# Designing a minibinder for a DUF3293 protein

The target is a DUF3293 domain-containing protein from Azospira inquinata.

Target sequence: MAEAPSRTNLAAAYAATTYRVWFPEGPLDLRVGRRSPPLAARMGRLGMVGWAVITPCNPGSRPLSPQANQARREALAACLARRGGGAGWRWWPAENRADQGDWPVEPGFLVLFPRAGRRAARALGRLFGQNALVWGWRKGAGQLLWLPSPGGARRAKGEEPGFSGFFLKKPGKLSFLPGGSGAPGLE

Starting binder: MTFRERVIELVEESGNSAAEELVKSGDPAAAFLLLYYGGSLDRDRHRKAAEQDEDIREAIEELEED

In silico complex, binder last:
Amino acid sequence: MAEAPSRTNLAAAYAATTYRVWFPEGPLDLRVGRRSPPLAARMGRLGMVGWAVITPCNPGSRPLSPQANQARREALAACLARRGGGAGWRWWPAENRADQGDWPVEPGFLVLFPRAGRRAARALGRLFGQNALVWGWRKGAGQLLWLPSPGGARRAKGEEPGFSGFFLKKPGKLSFLPGGSGAPGLE
Amino acid sequence: MTFRERVIELVEESGNSAAEELVKSGDPAAAFLLLYYGGSLDRDRHRKAAEQDEDIREAIEELEED
Repeated sequence: MAEAPSRTNLAAAYAATTYRVWFPEGPLDLRVGRRSPPLAARMGRLGMVGWAVITPCNPGSRPLSPQANQARREALAACLARRGGGAGWRWWPAENRADQGDWPVEPGFLVLFPRAGRRAARALGRLFGQNALVWGWRKGAGQLLWLPSPGGARRAKGEEPGFSGFFLKKPGKLSFLPGGSGAPGLE
Repeated sequence: MTFRERVIELVEESGNSAAEELVKSGDPAAAFLLLYYGGSLDRDRHRKAAEQDEDIREAIEELEED
């Protein structure tokens, strides 16, 4: 039993996740490693350059109560409203939905930036204790941005910098259970 | 005074039930963010609380940097 999921296992779980965005006209599903022409078109109309999907739920892949996760969603919404309202950001509700398993859906937001927004996205993910988030250019495939763990669990404890990146090509052959001590941002 | 202690004081003064839930669940950082970004409270007091946690202070600076 893995006490903390490796980055390889987390990356595979993130690749096996659907990031559903709820626009007024209907949902749009995004995936790590895939471009989204409908998203690119919307971003083009809005003058946006970068996008991110960010969830505040279950920091470090540690399950929290529904009440705690709901309060964290309120906190993220407040951050977006305060920081993004004057900066020309746009955001919509989104959900991390695991392809398999019974990991709870993790609410969050799609955020669009008039610039790359990578630094702001990382700051938000870091503030909410996330392992990673999905970021992309307007016409680009979603890519994982890995985040340091906050506080005493940061970088040195339960996660090692390892050989990575080279092995993200068969997410359907996952050998871990997404509900473990390190459930990824699948939800 | 520690970050946690300062945040508990701010939460108690706020009466914000979501922030109270976050403190109760052991998450003063999220409670702080909720009050700092969503409240109309004195931002100087909130900044002084953030000074007690370098990770939060750095991330807020990065978030607010243009």

Every structure and binding verdict here comes from computation, not from experiment.

## Helices 3 and 5 and their surroundings

Q: With the starting binder as the reference, what happens to predicted binding if we go with p.Asp27Glu/Gly38Lys/Ile56Ala/Glu64Arg?

A: It gets much weaker. In the binder's loop, the longer Glu27 keeps the salt bridge to target Arg72 and also reaches target Arg62 and Leu64, while Lys38 rests against target Ala78. But Ala56 gives up a light touch on target Leu127, and the shifted binder loses helix 5 contacts with target Arg126, Ala123 and Gly151. Those losses may outweigh the gains.

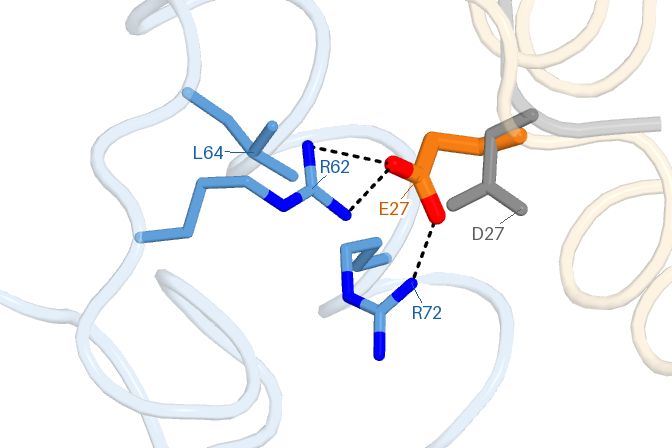
Position 27 in p.Asp27Glu near target Arg62, Leu64 and Arg72, with the old binder laid onto the new pose (old side chain gray, new orange, target blue). Dashes in these pictures mark polar contacts in a single prediction; the discussion ignores those that don't recur across predictions.

Q: Should I expect p.Glu64Asp/Asp66Ser to leave binding intact, or change it?

A: Change it, for the worse, the prediction says. At the binder's tail, Asp64 gains a backbone hydrogen bond to target Arg83, but neutral Ser66 trades a salt bridge with that arginine for contact with target Ala120. The binder shifts, and its Asp55 loses a hydrogen bond to target Gly151. Neither change can be blamed alone.

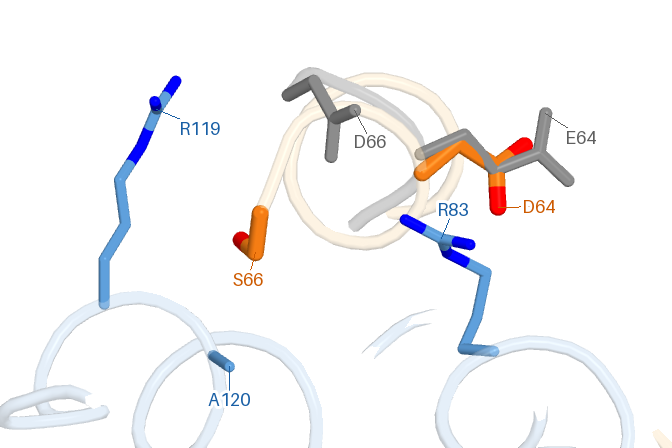
The p.Glu64Asp/Asp66Ser changes with target Arg83, Arg119 and Ala120, the old binder overlaid on the new pose.

Q: Does p.Arg43Glu/Leu63Phe make the binder stick better to the target?

A: No, predicted binding stays roughly where it was, so the reference stands. Glu43 removes a positive charge near target Arg82 without forming a steady contact. Phe63 still lies against target Arg83 and Leu124 and adds Cys79 and Trp89, but loses target Ala120, Ala123 and the backbone hydrogen bond to Arg83. The site seems to accept a larger hydrophobic group, although the two changes could offset each other.

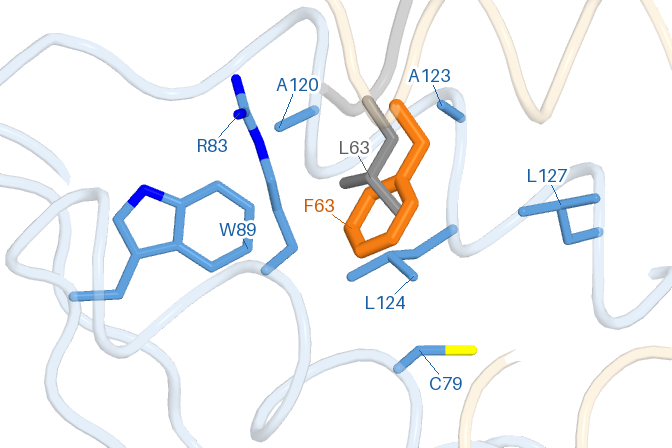
The p.Leu63Phe change among target Cys79, Arg83, Trp89, Ala120, Ala123, Leu124 and Leu127.

Q: What is the predicted consequence of p.Leu22Ile/Leu33Tyr?

A: Decline, a steep one, with no reliable binding arrangement found. In the reference, Leu22 of helix 2 meets target Ala71, and Leu33 of helix 3 sits against target Leu127 and Phe128. A bulky tyrosine with a polar tip may fit that greasy patch poorly, though isoleucine's different branching could also matter.

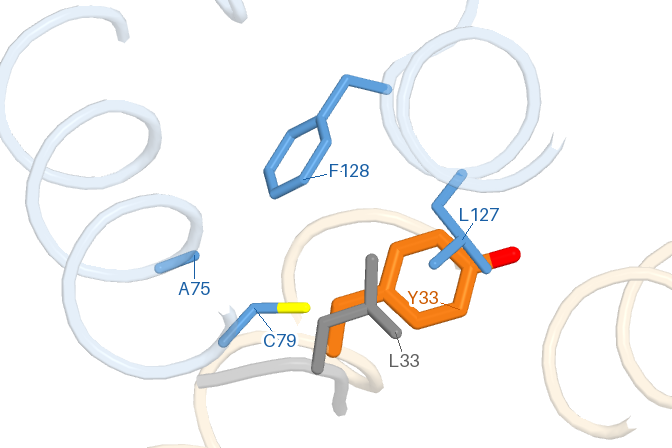
The p.Leu33Tyr change beside target Ala75, Cys79, Leu127 and Phe128.

Q: Should p.Leu33Ile/Glu62Trp be considered a downgrade from the reference?

A: Yes, a large predicted downgrade. The binder docks differently. Ile33 keeps target Leu127 but swaps Phe128 for Phe163, while Trp62 leaves target Arg119 and Ala123 for Leu127, Phe163, Phe167 and Lys170. A big aromatic group can find new partners without improving the interface as a whole.

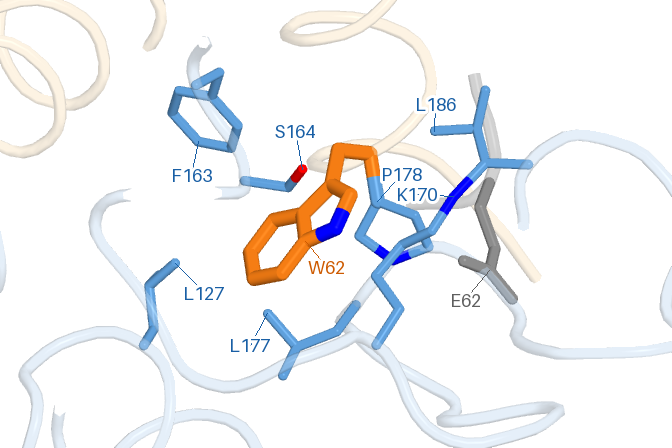
The p.Glu62Trp change near target Leu127, Phe163 and Lys170, with the old binder laid onto the new pose.

## The rim of the interface

Q: What happens to predicted binding with p.Ser25Val/Pro28Ile/Arg45Lys/Glu64Asp?

A: It gets weaker. Binder positions 25 and 64 only brush target Ala68 and Arg83, respectively, before and after, and positions 28 and 45 have no steady partner. The pose shifts a little, but the contacts do not explain the drop.

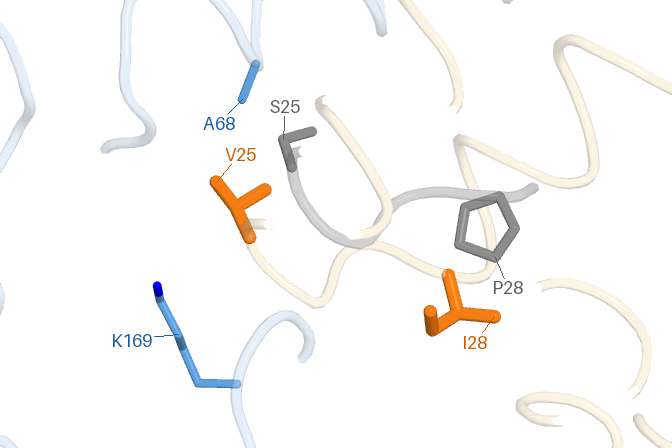
The p.Ser25Val/Pro28Ile changes, with target Ala68 and Lys169.

Q: Should I expect p.Glu21Ser/Arg43Ser to preserve binding, or alter it?

A: Alter it, for the worse, in the model. The short Ser21 no longer reaches target Gln67, which may cost helix 2 some support. Ser43 removes the like-charge pairing with target Arg82, yet neither candidate that removes this apparent repulsion has come out ahead.

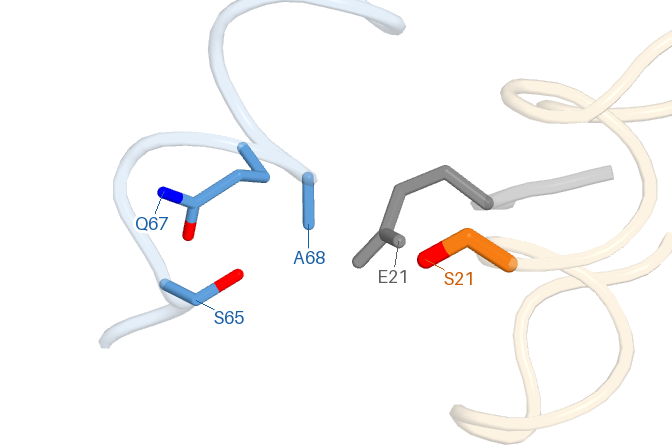
The p.Glu21Ser change near target Ser65, Gln67 and Ala68.

## Helix 5 and the neighbouring face

Q: Does p.Tyr37Phe/Gly38Ser/Asp55Asn/Ile60Tyr give a tighter binder?

A: No, predicted binding is far worse. Phe37 keeps the tyrosine's contacts with target Ala78, Cys79 and Arg82, and Ser38 only skims the surface. The visible losses are in helix 5: Asn55 lacks the hydrogen bond to target Gly151, Tyr60 no longer grazes target Leu127, and binder Ala59 and Glu62 lose target Arg126 and Ala123. As with the first candidate, a loosened helix 5 is a plausible cause.

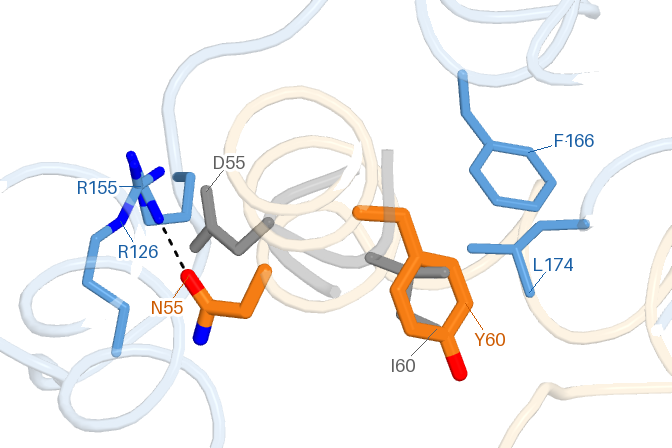
The p.Asp55Asn/Ile60Tyr changes with target Arg126, Arg155, Phe166 and Leu174, the old binder overlaid on the new pose.

Q: How would you sum up the predicted effect of p.Ile56Phe/Ala59Leu/Ile60Val/Asp66Ser?

A: Improvement, and this candidate becomes the reference. Ile56 only grazed target Leu127, whereas Phe56 presses against both it and Phe163. Leu59 keeps alanine's contacts with target Arg126 and Leu127 and also reaches Phe163. Val60 remains marginal. Ser66 exchanges its salt bridge for a backbone hydrogen bond to target Arg83 and contact with Arg119 and Ala120.

As the binder shifts, its Leu22, Leu33 and Leu63 gain target Arg72, Cys79 and Leu127, respectively, while its Glu58 loses a salt bridge to target Arg126. Burying more hydrophobic surface is the likely benefit, though no change is tested alone.

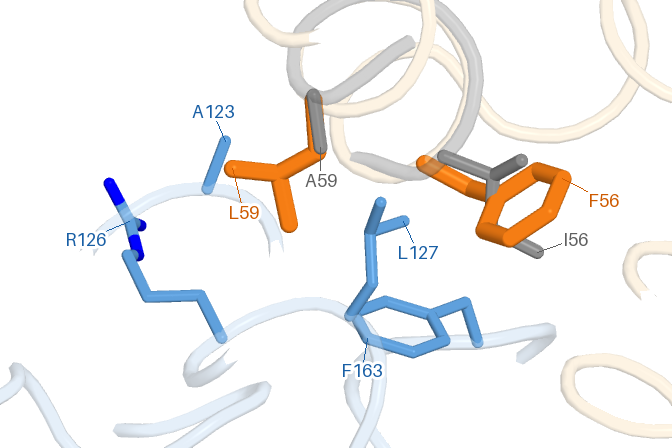
The p.Ile56Phe/Ala59Leu changes beside target Ala123, Arg126, Leu127 and Phe163.

Q: Is p.Phe3Ala/Gly26Phe/Tyr36Asp/Asp55Gln a step down from the reference?

A: Yes, a long way down in predicted binding, and the model cannot place the binder with confidence. In the reference, Asp55 hydrogen-bonds to target Ser164, Gly26 and Tyr36 just touch target Phe166 and Arg82, and Phe3 has no steady target contact. Removing two aromatic side chains and a flexible loop glycine might disturb the binder's own fold.

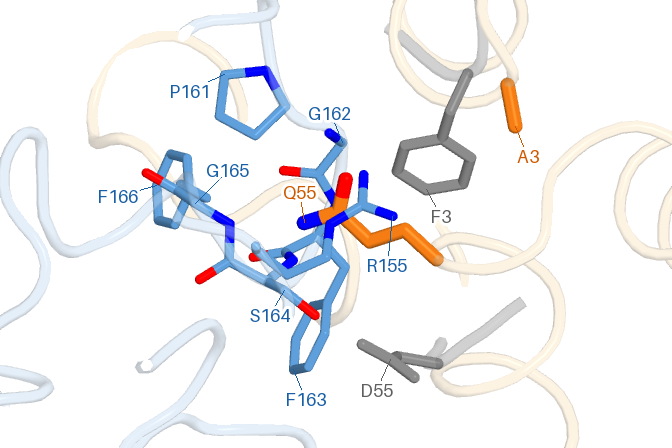
The p.Phe3Ala/Asp55Gln changes laid onto the reference pose, with target Arg155 and the stretch from Pro161 to Phe166.

## The central hydrophobic patch and its borders

Q: What happens if we go with p.Ser25Gly/Leu33Ile/Glu64Lys/Glu65Trp?

A: Predicted binding gets much weaker, and no dependable pose emerges. Binder Leu33 had been touching target Cys79, Leu127 and Phe128, and isoleucine, which branches closer to the backbone, may not match that fit. Lys64 also puts a positive charge at a position that bonded through the backbone to target Arg83. Binder Ser25 and Glu65 had only glancing contacts.

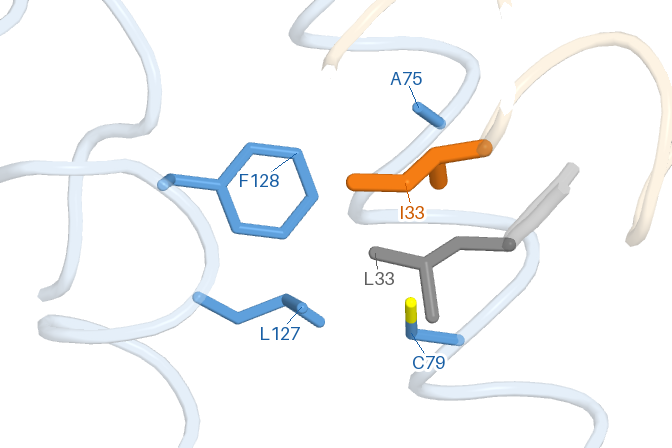
The p.Leu33Ile change with target Ala75, Cys79, Leu127 and Phe128.

Q: Should I expect p.Ala30Ser/Leu63Asp to leave binding as it is?

A: No, the prediction is much worse, and the docking is uncertain. Binder Leu63 lay against target Arg83, Leu124 and Leu127. Aspartate might seem suited to the arginine, but it would bring a charge up against both leucines. Since phenylalanine was tolerated here earlier, hydrophobic character probably matters more than exact shape. Ser30 also adds polarity near target Ala75 and Phe128.

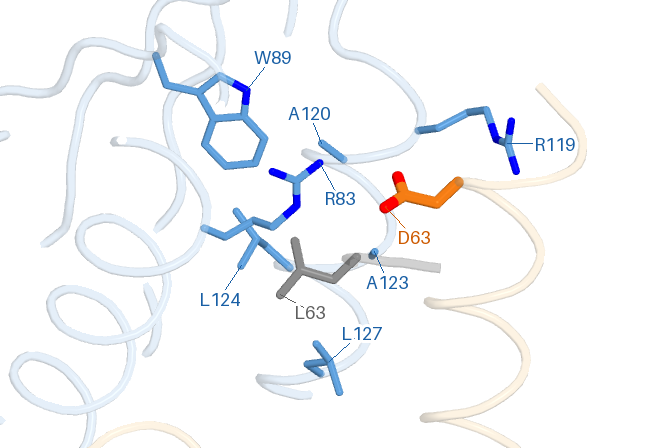
The p.Leu63Asp change laid onto the reference pose, with target residues including Arg83, Trp89, Leu124 and Leu127.

Q: Does p.Gly26Val/Asp27Val/Ala30Val/Gly38Tyr help the binder hold on?

A: No, predicted binding falls sharply, leaving no trustworthy pose. Valine at binder position 27 cannot form aspartate's salt bridge with target Arg72. The other changes enlarge small residues lying close to the target: Gly26 by target Phe166, Ala30 by Arg72, Ala75 and Phe128, and Gly38 by Ala78. A light contact need not mean there is room to fill.

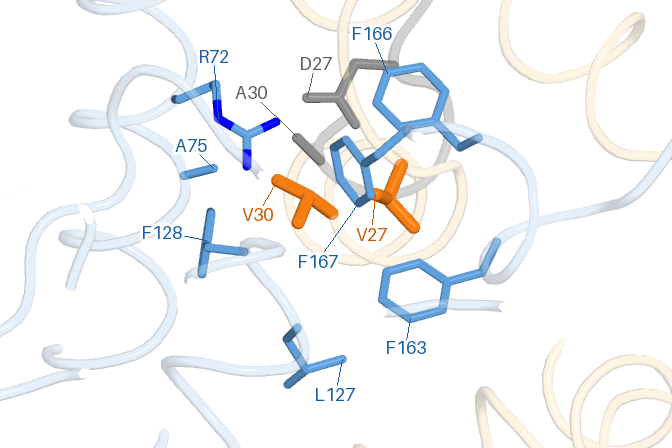
The p.Asp27Val/Ala30Val changes laid onto the reference pose, with target residues including Arg72, Ala75, Phe128 and Phe166.

Q: What does the model expect of p.Leu22Glu/Leu34Tyr?

A: Decline. It is large, and the binder's placement is unresolved. Binder Leu22 covered target Ala71 and Arg72, and binder Leu34 covered target Glu74 and Ala75. Those alanines offer a shallow nonpolar surface that plausibly suits leucine better than a charged glutamate or a bulky tyrosine.

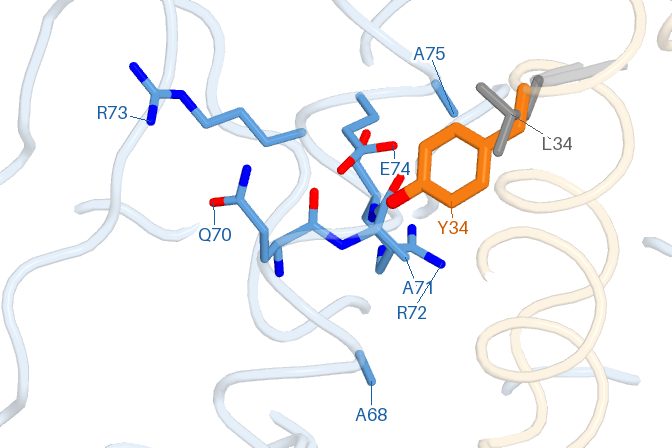
The p.Leu34Tyr change laid onto the reference pose, beside target Ala68 and Gln70 through Ala75.

Q: Would p.Leu33Ala/Tyr37His/Glu62Leu/Glu64Ile count as a downgrade?

A: Yes, a major one by prediction, without a credible pose. Ala33 removes most of the side chain that met target Cys79, Leu127 and Phe128. His37 offers a smaller, more polar ring to target Ala78, Cys79 and Arg82. Leu62 cannot keep the salt bridge to target Arg119, and Ile64 alters a position bonded through the backbone to target Arg83. Any of these could contribute.

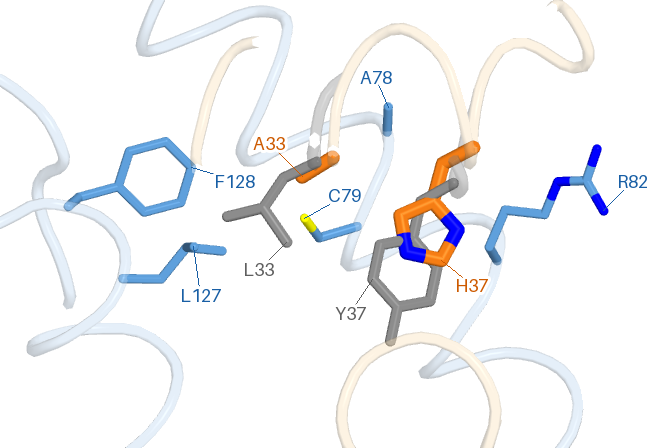
The p.Leu33Ala/Tyr37His changes with target Ala78, Cys79, Arg82, Leu127 and Phe128.

## Helix 4 and the tail

Q: What happens to predicted binding if we try p.Ala50Leu/Glu65Asn?

A: It improves, and both changes pass into the reference. Binder position 50, in helix 4, has no steady target contact either way, and position 65 merely moves its faint touch from target Arg83 to Arg119. The contacts do not account for the gain. Leu50 might firm up the binder's fold, but that is a guess.

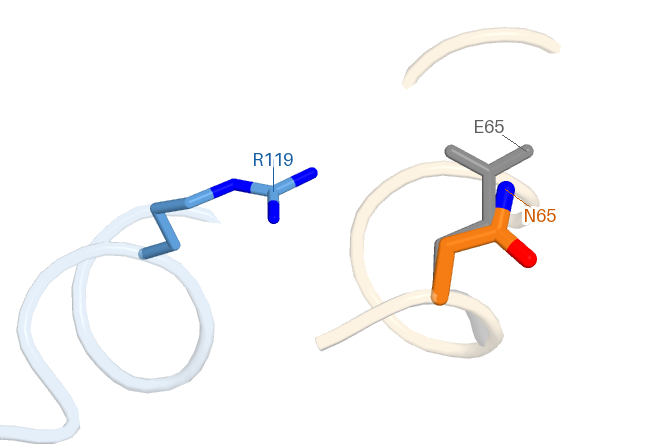
The p.Glu65Asn change near target Arg119.

Q: Should I expect p.Gly39Val/His46Ala to leave binding intact, or change it?

A: Change it, greatly for the worse, with no convincing predicted pose. Binder Gly39 only skirted target Arg82, and His46 had no steady partner on the target, so lost contacts explain little. Glycine permits backbone angles that valine resists, and the loop after helix 3 may need them.

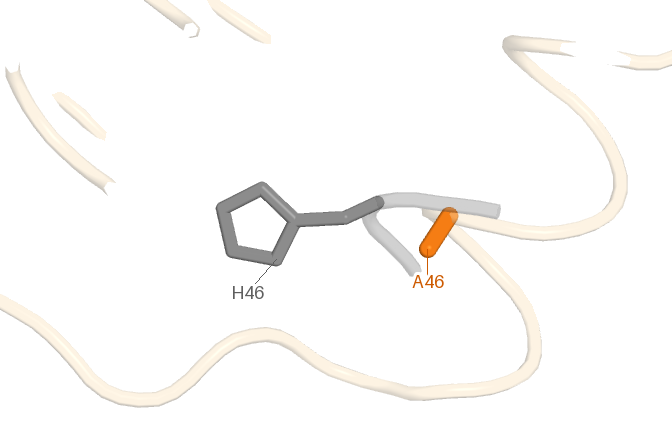
The p.His46Ala change laid onto the reference pose, with no target residue close enough to draw.

## Across the binding face

Q: Does p.Glu21Met/Tyr37Phe/Phe56Tyr/Leu59Gln make the binder stick better?

A: No, it is predicted to bind far worse, in a different pose. Met21 keeps target Gln67 but loses Ala71. Phe37 again retains its three partners and here adds target Arg83. Tyr56 and Gln59, however, both lose their hold on target Leu127 and Phe163, with Gln59 only grazing target Ser175 and Phe176. Polar groups probably suit that hydrophobic patch badly.

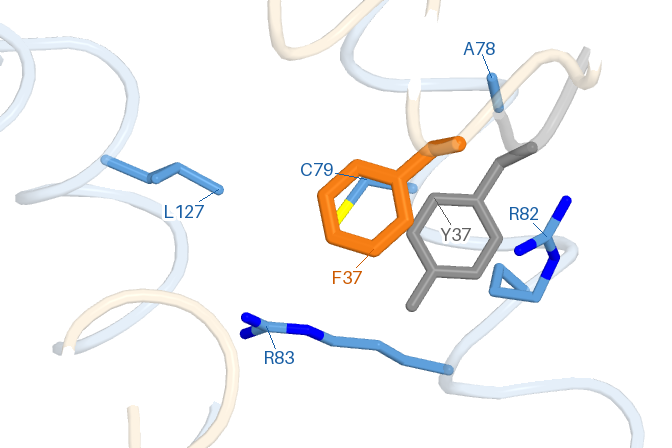
The p.Tyr37Phe change with target Ala78, Cys79, Arg82, Arg83 and Leu127.

## What this target wants

The best design is p.Ala50Leu/Ile56Phe/Ala59Leu/Ile60Val/Glu65Asn/Asp66Ser. Its interface is modelled with confidence, and its predicted binding is far better than that of the start.

Final binder: MTFRERVIELVEESGNSAAEELVKSGDPAAAFLLLYYGGSLDRDRHRKALEQDEDFRELVEELENS

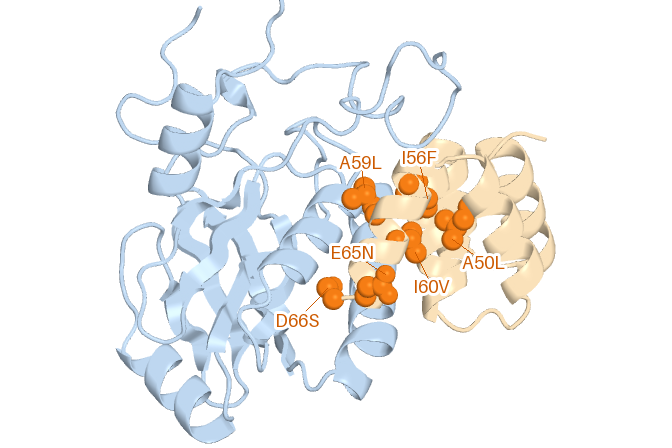
The whole final complex, target pale blue and binder pale orange, with side chains that differ from the start as orange spheres.

The predictions favor a hydrophobic centre built around target Leu127. Binder Phe56 and Leu59 cover it together with target Phe163, Leu33 links it to target Cys79 and Phe128, and Leu63 links it to target Leu124. Position 63 appears to accept phenylalanine too, whereas every candidate that replaces Leu33 fares much worse. Along the target helix running from Ala71 to Arg82, the favored binder residues are leucines at 22 and 34 and an aromatic ring at 37.

At the edges, the best model pairs acids with arginines: binder Asp27 with target Arg72, Asp55 with Arg155, and Glu62 with Arg119. Binder positions 63 and 64 make backbone hydrogen bonds to target Arg83. Not every salt bridge seems necessary, since those at binder positions 58 and 66 disappear in an improved candidate.

The predictions argue against polar or charged side chains at binder positions 56, 59 and 63, and against extra bulk at Gly26, Ala30, Gly38 and Gly39. Because every candidate combines changes, these preferences are inferences about each position rather than isolated effects.